Side-chain changes in a minibinder against a glyoxalase superfamily protein

The target is a Glyoxalase/Bleomycin resistance/Dioxygenase superfamily protein from Bacillota.

Target sequence: MKGYDNFFLPVGDLKQAGYYYGQMLGLDVKFDFSAKGMLAYRIGREEPAVILKDTSHFPIAQPAIWFLVDDARRKYNELREKGVAFNSEPFAIATGTAVEFEDPFGNRLGITDYIKR

Starting binder: MESTLDELLEIAREIREELEEEYPDEEEVDYLTDLEDEDGNEYWAFFRKTEGKWYVAFMNEVGLIARTYELD

Computed backbone of the complex, before any changes:
């Protein structure tokens, strides 16, 4: 693992969550896709954000930690050989390759890279 | 060979020029719009002008494009 990509948290109401994260916690908005069910908060000067997912748009959203790797396909193969169960084959996204999995304790995880294809 | 991200950033730079023309004196601007790549895949793009620079973030229906890119 090279680092973190982003952190996802489900919320039941983006307006209430916006007040909590923006006003009560004092965090600054990084990007606002609230009309599409996502709202992201900047954490200091680091690239990883806390991204809120509205469960009305994403009914099965769970808390998730996404890791940054050098090569998601290669990491997927290495981890699969060690017995890690993935939710799917790796898939393309605009910035690279991504894949999700769950640890044995029910926590949602992901890995992604930024290799142009 | 041009990547999808390179294509989206090229489109975003054109939109950034239009936004700067429309809002030349604004110090803070937020702007949300839709984009398509050459294959017809749809993305949402959030533009932000802050601290004298323009930034863009992209999202699609999968929700996995959650990074900010400086356009200036």
């Amino acid at each position: 693992m090279k680092g973190y990509d982003n952190f996802f948290l489900p919320v039941g109401d983006l307006k209430q969550a916006g007040y909590y994260y923006g006003q009560m916690l004092g965090l600054d908005v990084k990007f606002d896709f609230s009309a599409k069910g996502m709202l992201a908060y900047r954490i200091g000067r680091e690239e990883p954000a806390v991204i809120l997912k509205d469960t009305s748009h994403f009914p099965i959203a769970q808390p998730a930690i996404w890791f940054l790797v050098d090569d998601a396909r290669r990491k997927y193969n290495e981890l699969r050989e060690k017995g890690v169960a993935f939710n799917s084959e790796p898939f393309a996204i605009a910035t690279g390759t991504a894949v999700e999995f769950e640890d044995p304790f029910g926590n949602r995880l992901g890995i992604t890279d930024y290799i142009k294809r | 060979m041009e990547s999808t991200l390179d294509e989206l950033l090229e489109i975003a730079r054109e939109i950034r020029e239009e936004l700067e023309e429309e809002y030349p004196d604004e110090e803070e601007v937020d702007y949300l719009t839709d984009l398509e790549d050459e294959d017809g895949n749809e993305y949402w793009a959030f533009f932000r002008k802050t601290e004298g620079k323009w930034y863009v973030a992209f999202m699609n229906e999968v929700g996995l494009i959650a990074r900010t890119y400086e356009l200036d």

All structures and outcomes here are computed predictions, untested by experiment.

Trial 1 makes A45L+Y69I, and the pair is predicted to be tolerated, with no gain. Binder position 45 only grazes target F33 with either side chain. In a loop, Y69 brushes target T95 and Y114, while isoleucine finds no lasting partner. Neither position seems to contribute much, and the starting binder remains the current lead.

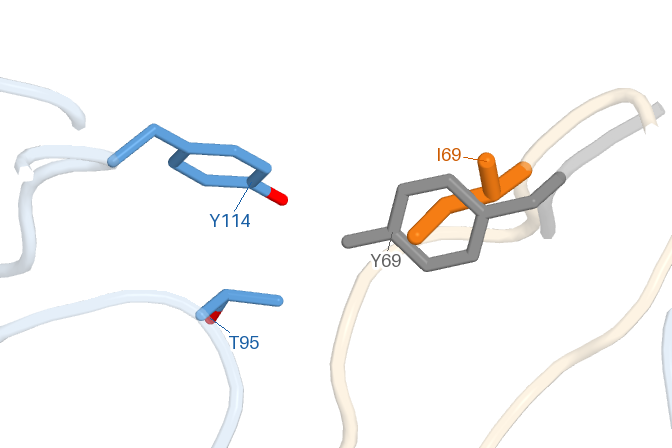
Y69I near target T95 and Y114, with the old side chain gray, the new one orange and target residues blue. Only one of the repeated predictions is pictured each time, with dashes for its possible hydrogen bonds; the text counts only contacts that most of the models share.

Trial 2, S3Y+F46Y, has a neutral predicted effect and is not kept. Y3 loses the serine's contact with target K116. On the binder's second strand, Y46 lies against target F31, D32 and F33 just as phenylalanine does, so the added hydroxyl appears to offer nothing.

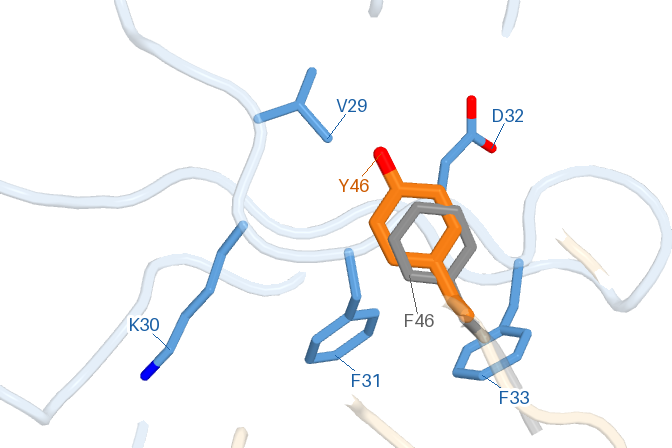
F46Y beside target F31, D32 and F33.

With F46N+I65G in trial 3, the modelled interface improves. N46 gives up packing on target F31 but stays against D32 and F33, and its small amide hydrogen bonds to the D32 backbone. Glycine at loop position 65 drops the isoleucine's contact with target A94, while binder S3 and T4 pick up target R117. The amide's bond or a more flexible loop could be responsible, but the changes are not tested apart. This becomes the current lead.

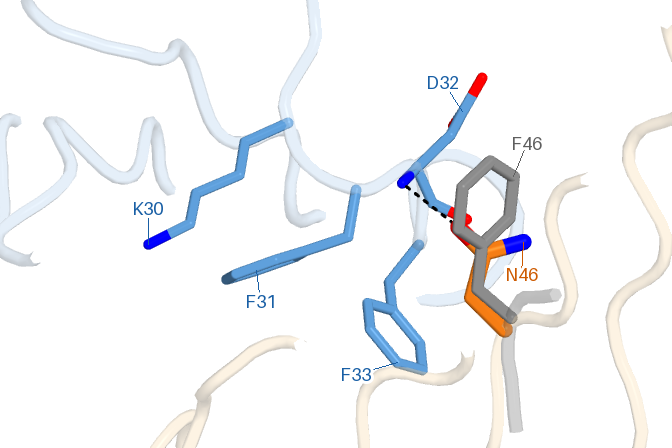
F46N alongside target K30, F31, D32 and F33.

Trial 4 brings L5R+R48M, which is predicted to destabilize the complex. In the current lead, L5 on the first helix rests on target T95 and shares a backbone hydrogen bond with A94, while binder R48 skims target V29 through D32. The variant cannot be placed reliably, so a poor fit for charged arginine at position 5 is only a guess.

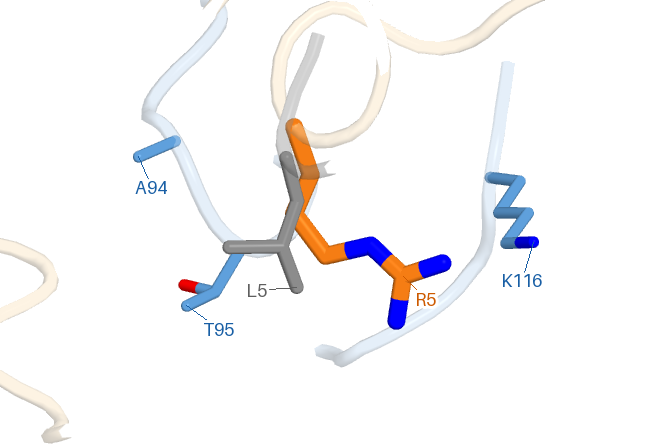
L5R near target A94, T95 and K116.

A45M+N60E, trial 5, is computed to be neutral. Loop residue E60 reaches further than asparagine, contacting target I93 and A94 and hydrogen bonding to the A94 backbone. M45 still hardly meets target F33. Binder V62 loses its backbone bond to target K53, which may cancel the gain, and the current lead stands.

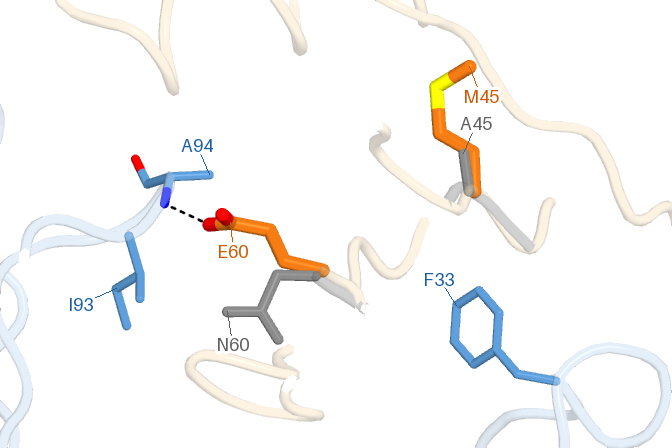
N60E and A45M with target F33, I93 and A94.

In trial 6, L32H+R67A is predicted to be tolerated but is not carried forward. On the first strand, H32 trades packing on target F33 and K36 for a hydrogen bond to the target's D32 backbone. Loop residue A67 still touches target Y114 but lacks the arginine's hydrogen bond to it and the salt bridge to target E47. The binder shifts, and new contacts with target K36, I93 and K116 may compensate.

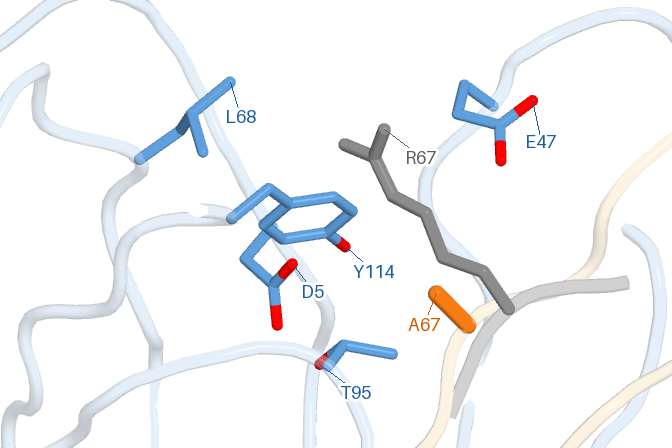
R67A near target E47 and Y114.

Trial 7, A57V+N60D, leaves the modelled interface about as good as that of the current lead, which stays. On the third strand, A57 contacts target F31 and F33, whereas the bulkier valine keeps only F31. D60, like asparagine, sits at the fringe of target M38 and I93.

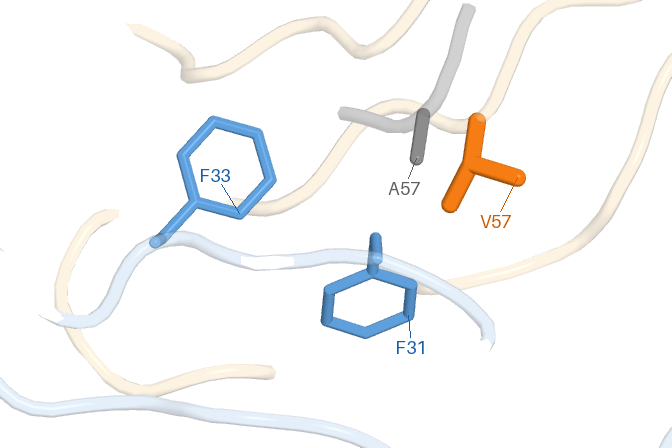
A57V beside target F31 and F33.

For W44Y+A57T in trial 8, the predicted effect is again negligible, and neither change is kept. Y44 on the second strand covers the same target F33, K36 and M38 as tryptophan, suggesting that a smaller aromatic ring suffices. T57, branched like valine, also keeps target F31 and loses F33.

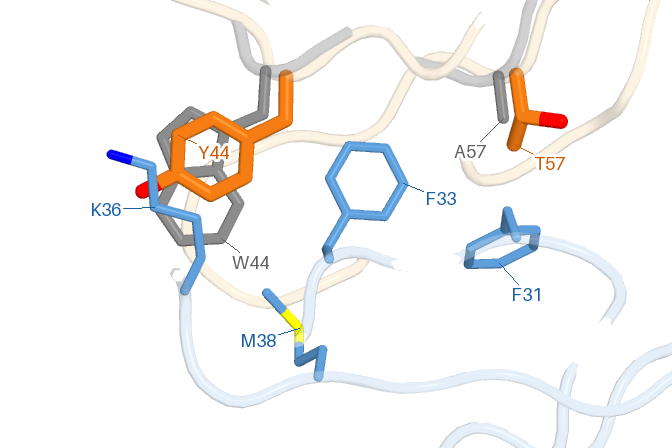
W44Y and A57T with target F31, F33, K36 and M38.

Trial 9 combines A57D+R67F and is predicted to be severely damaging. No dependable binding arrangement emerges. Aspartate would put a charge against target F31 and F33, where shedding its water should be costly, and F67 cannot form the salt bridge to target E47. Either or both could account for the loss.

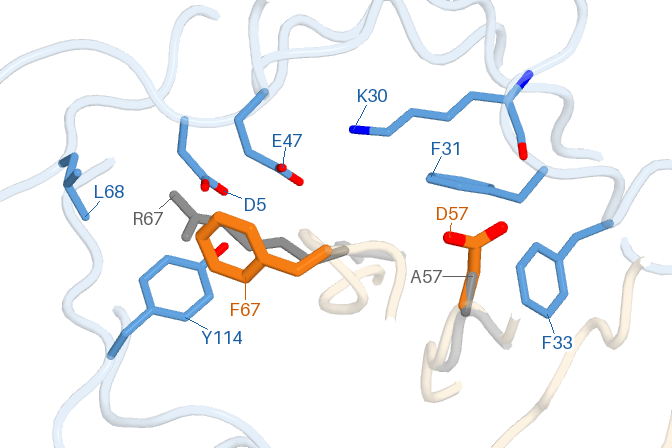
R67F and A57D laid onto the earlier design's pose, near target F31, F33, E47 and Y114.

R13E+G63P in trial 10 is computed to make little difference, so the current lead is unchanged. Helix position 13 has no steady target contact either way. Loop residue P63 packs against target F8, M38 and K53, where glycine makes little contact, but binder V62 loses its backbone bond to K53. Extra contact does not guarantee a better prediction.

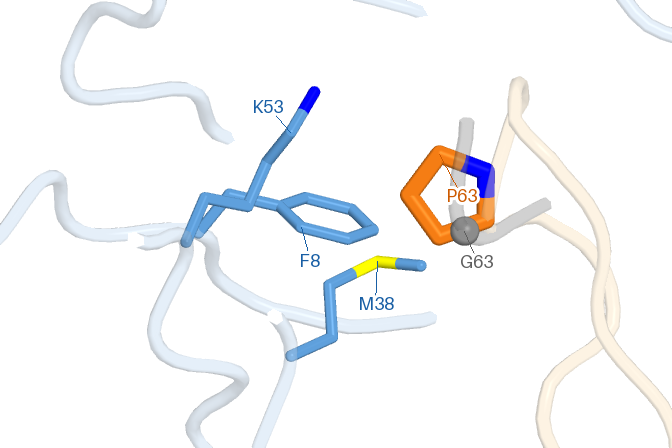
G63P beside target F8, M38 and K53.

Trial 11 introduces L5E+R48F, and the predicted effect is negative, with the binder's placement uncertain. As in trial 4, a charged residue replaces the leucine on target T95 while binder position 48 turns hydrophobic. Both charges fare poorly at position 5, which fits a need for nonpolar packing, but losing R48 explains the two trials equally well.

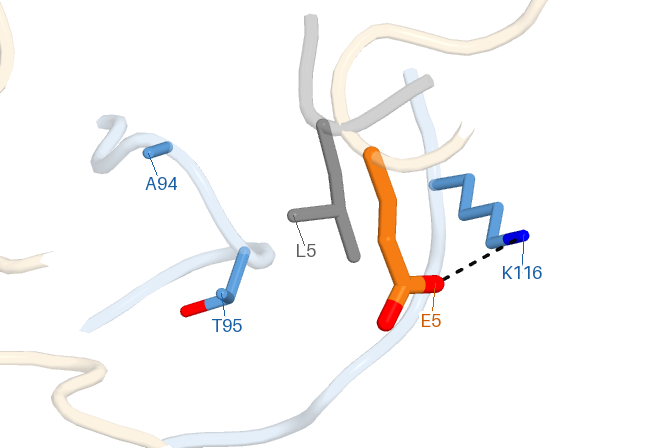
L5E near target A94, T95 and K116.

In trial 12, R48K+L64R is predicted to destabilize the complex greatly, leaving no trustworthy pose. Lysine preserves the charge at a peripheral position. Loop residue L64, however, nestles among target F8, W66, F91 and I93, a hydrophobic group ill suited to arginine, so it is the likelier cause.

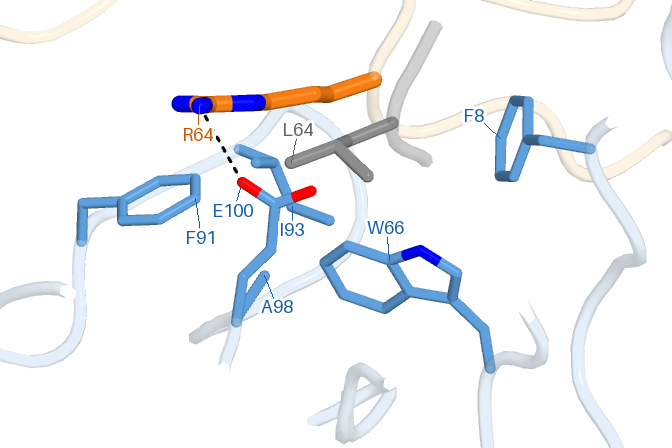
L64R among target F8, W66, F91 and I93.

Trial 13, E2D+R67Y, is computed to be unfavorable, and its contacts are too uncertain to read. Binder E2 only brushes target R117, so suspicion falls on position 67. Since alanine there is tolerated in trial 6, a rigid ring beside target E47 and Y114 may matter more than the missing salt bridge.

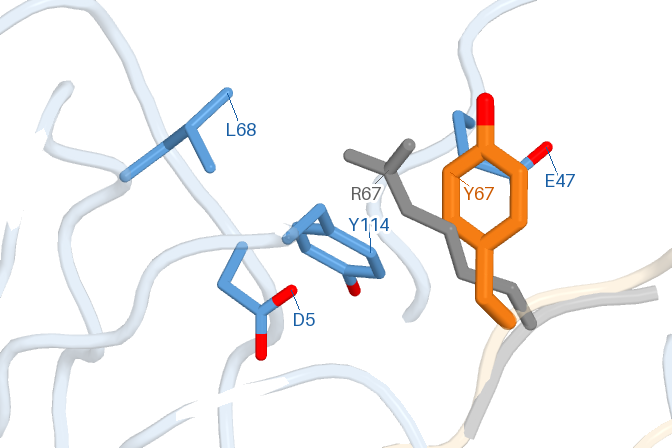
R67Y near target D5, E47 and Y114.

With L64R+R67E in trial 14, the predicted effect is strongly negative. The binder again finds no convincing position. Arginine at 64 recurs with a different partner, strengthening the case against charge in that hydrophobic site, though binder E67 could also repel target E47.

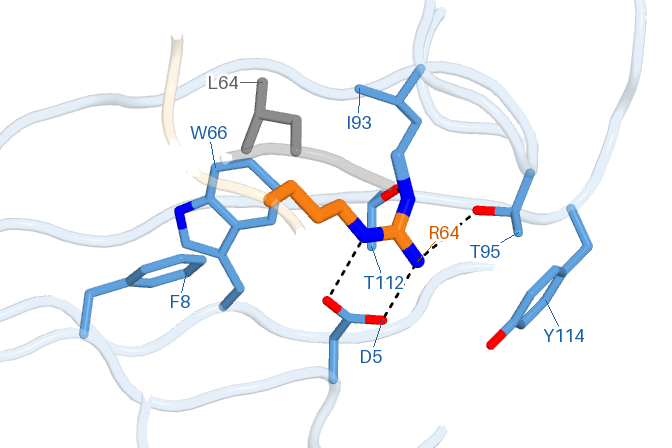
L64R with target F8, W66, I93 and Y114.

Trial 15 makes M59A+A66E, which is predicted to be advantageous. On the third strand, A59 keeps target F33 but releases F31 and M38. Loop residue E66 swaps the alanine's backbone bond to target N6 for backbone bonds to K30 and Y114, although its carboxylate lies close to the target's acidic D5 and E47. Binder L64 now sits against target F31, F33, M38 and I51, perhaps using room the methionine vacates. Both changes enter the current lead, with neither one's share isolated.

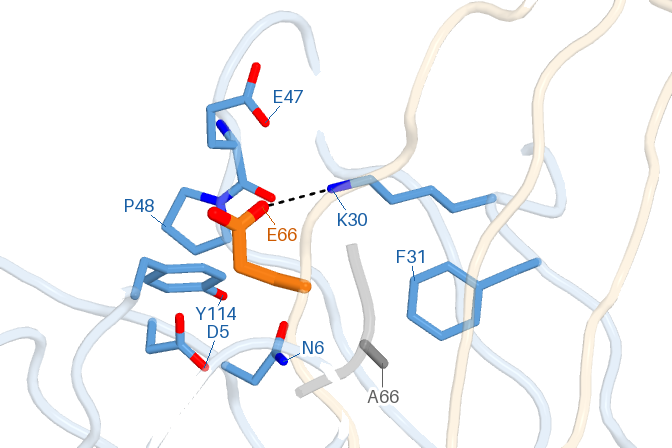
A66E near target D5, N6, K30, E47 and Y114.

Under E66W+R67L in trial 16, the modelled interface deteriorates. The binder's new tryptophan contacts target D5 and N6 and hydrogen bonds to D5, but the backbone bonds to target K30 and Y114 disappear. L67 keeps the packing on target Y114. Losing those backbone bonds may outweigh the relief from charge repulsion, and the variant is dropped.

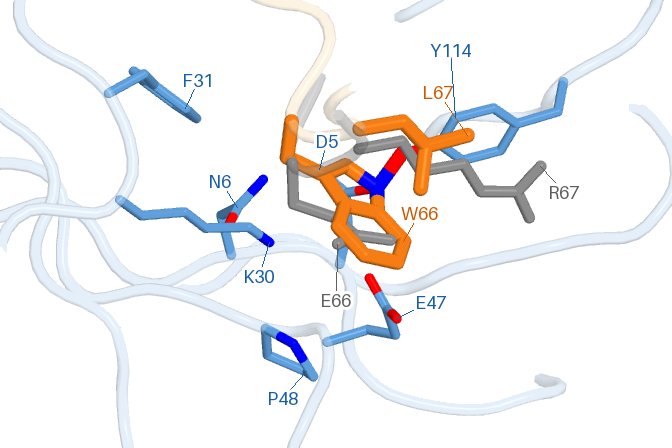
E66W and R67L with target D5, N6, K30 and Y114.

Trial 17, L64I+E66A, is predicted to stabilize the complex greatly and becomes the current lead. Returning to alanine at 66 removes the acid beside target D5 and E47, preserves the backbone bonds to target K30 and Y114, and adds one to D5. I64 stays on target F31, F33 and M38 and gains F8, giving up I51 and a backbone bond to N6. Reduced repulsion and a better hydrophobic fit are both plausible contributors.

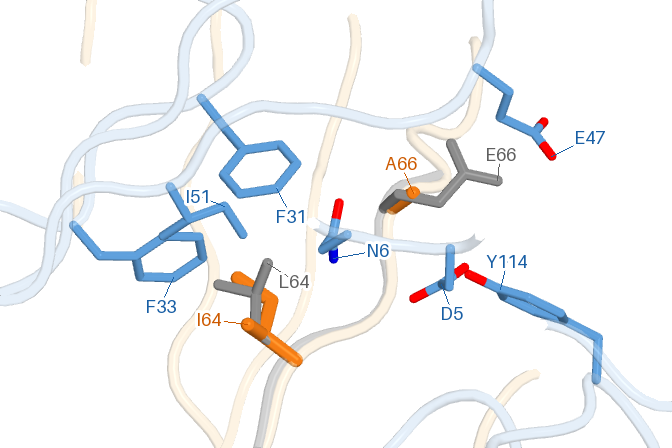
E66A and L64I near target D5, F31, F33, E47 and Y114.

The trial 17 design is the best overall and is computed to be far more favorable than the start, from which it differs by F46N+M59A+L64I+I65G.

Final binder: MESTLDELLEIAREIREELEEEYPDEEEVDYLTDLEDEDGNEYWANFRKTEGKWYVAFANEVGIGARTYELD

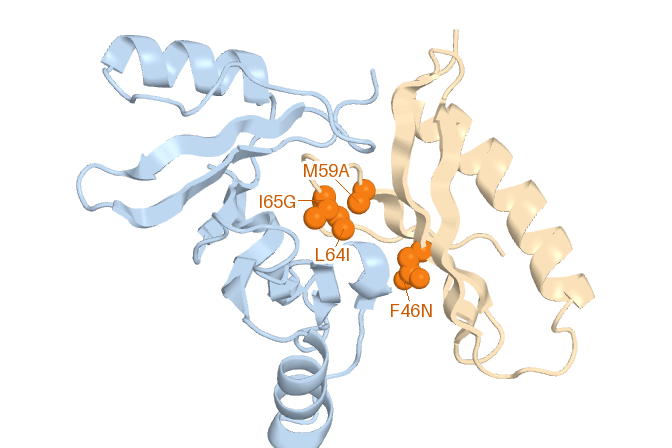
The whole final complex, with the target pale blue, the binder pale orange and side chains that differ from the start as orange spheres.

The predictions favor a binder that covers target F8, F31, F33 and M38 with nonpolar side chains of suitable size: an aromatic at 44, small residues at 57 and 59, and isoleucine at 64, followed by glycine at 65. Around that patch they favor hydrogen bonds involving backbone, from the binder's N46 amide to target D32 and from the main chain of a small, uncharged residue 66 to target D5, K30 and Y114. In the best model, salt bridges line the edge, pairing binder D6, D34 and R67 with target K116, K36 and E47 respectively, although the last can be given up in some variants.

The predictions argue most strongly against arginine at binder position 64. They also disfavor aspartate at 57, tryptophan at 66, large hydrophobic or acidic residues at 67, and a charge at 5 combined with a hydrophobic residue at 48. Since every trial pairs two changes, each single-position preference remains an inference.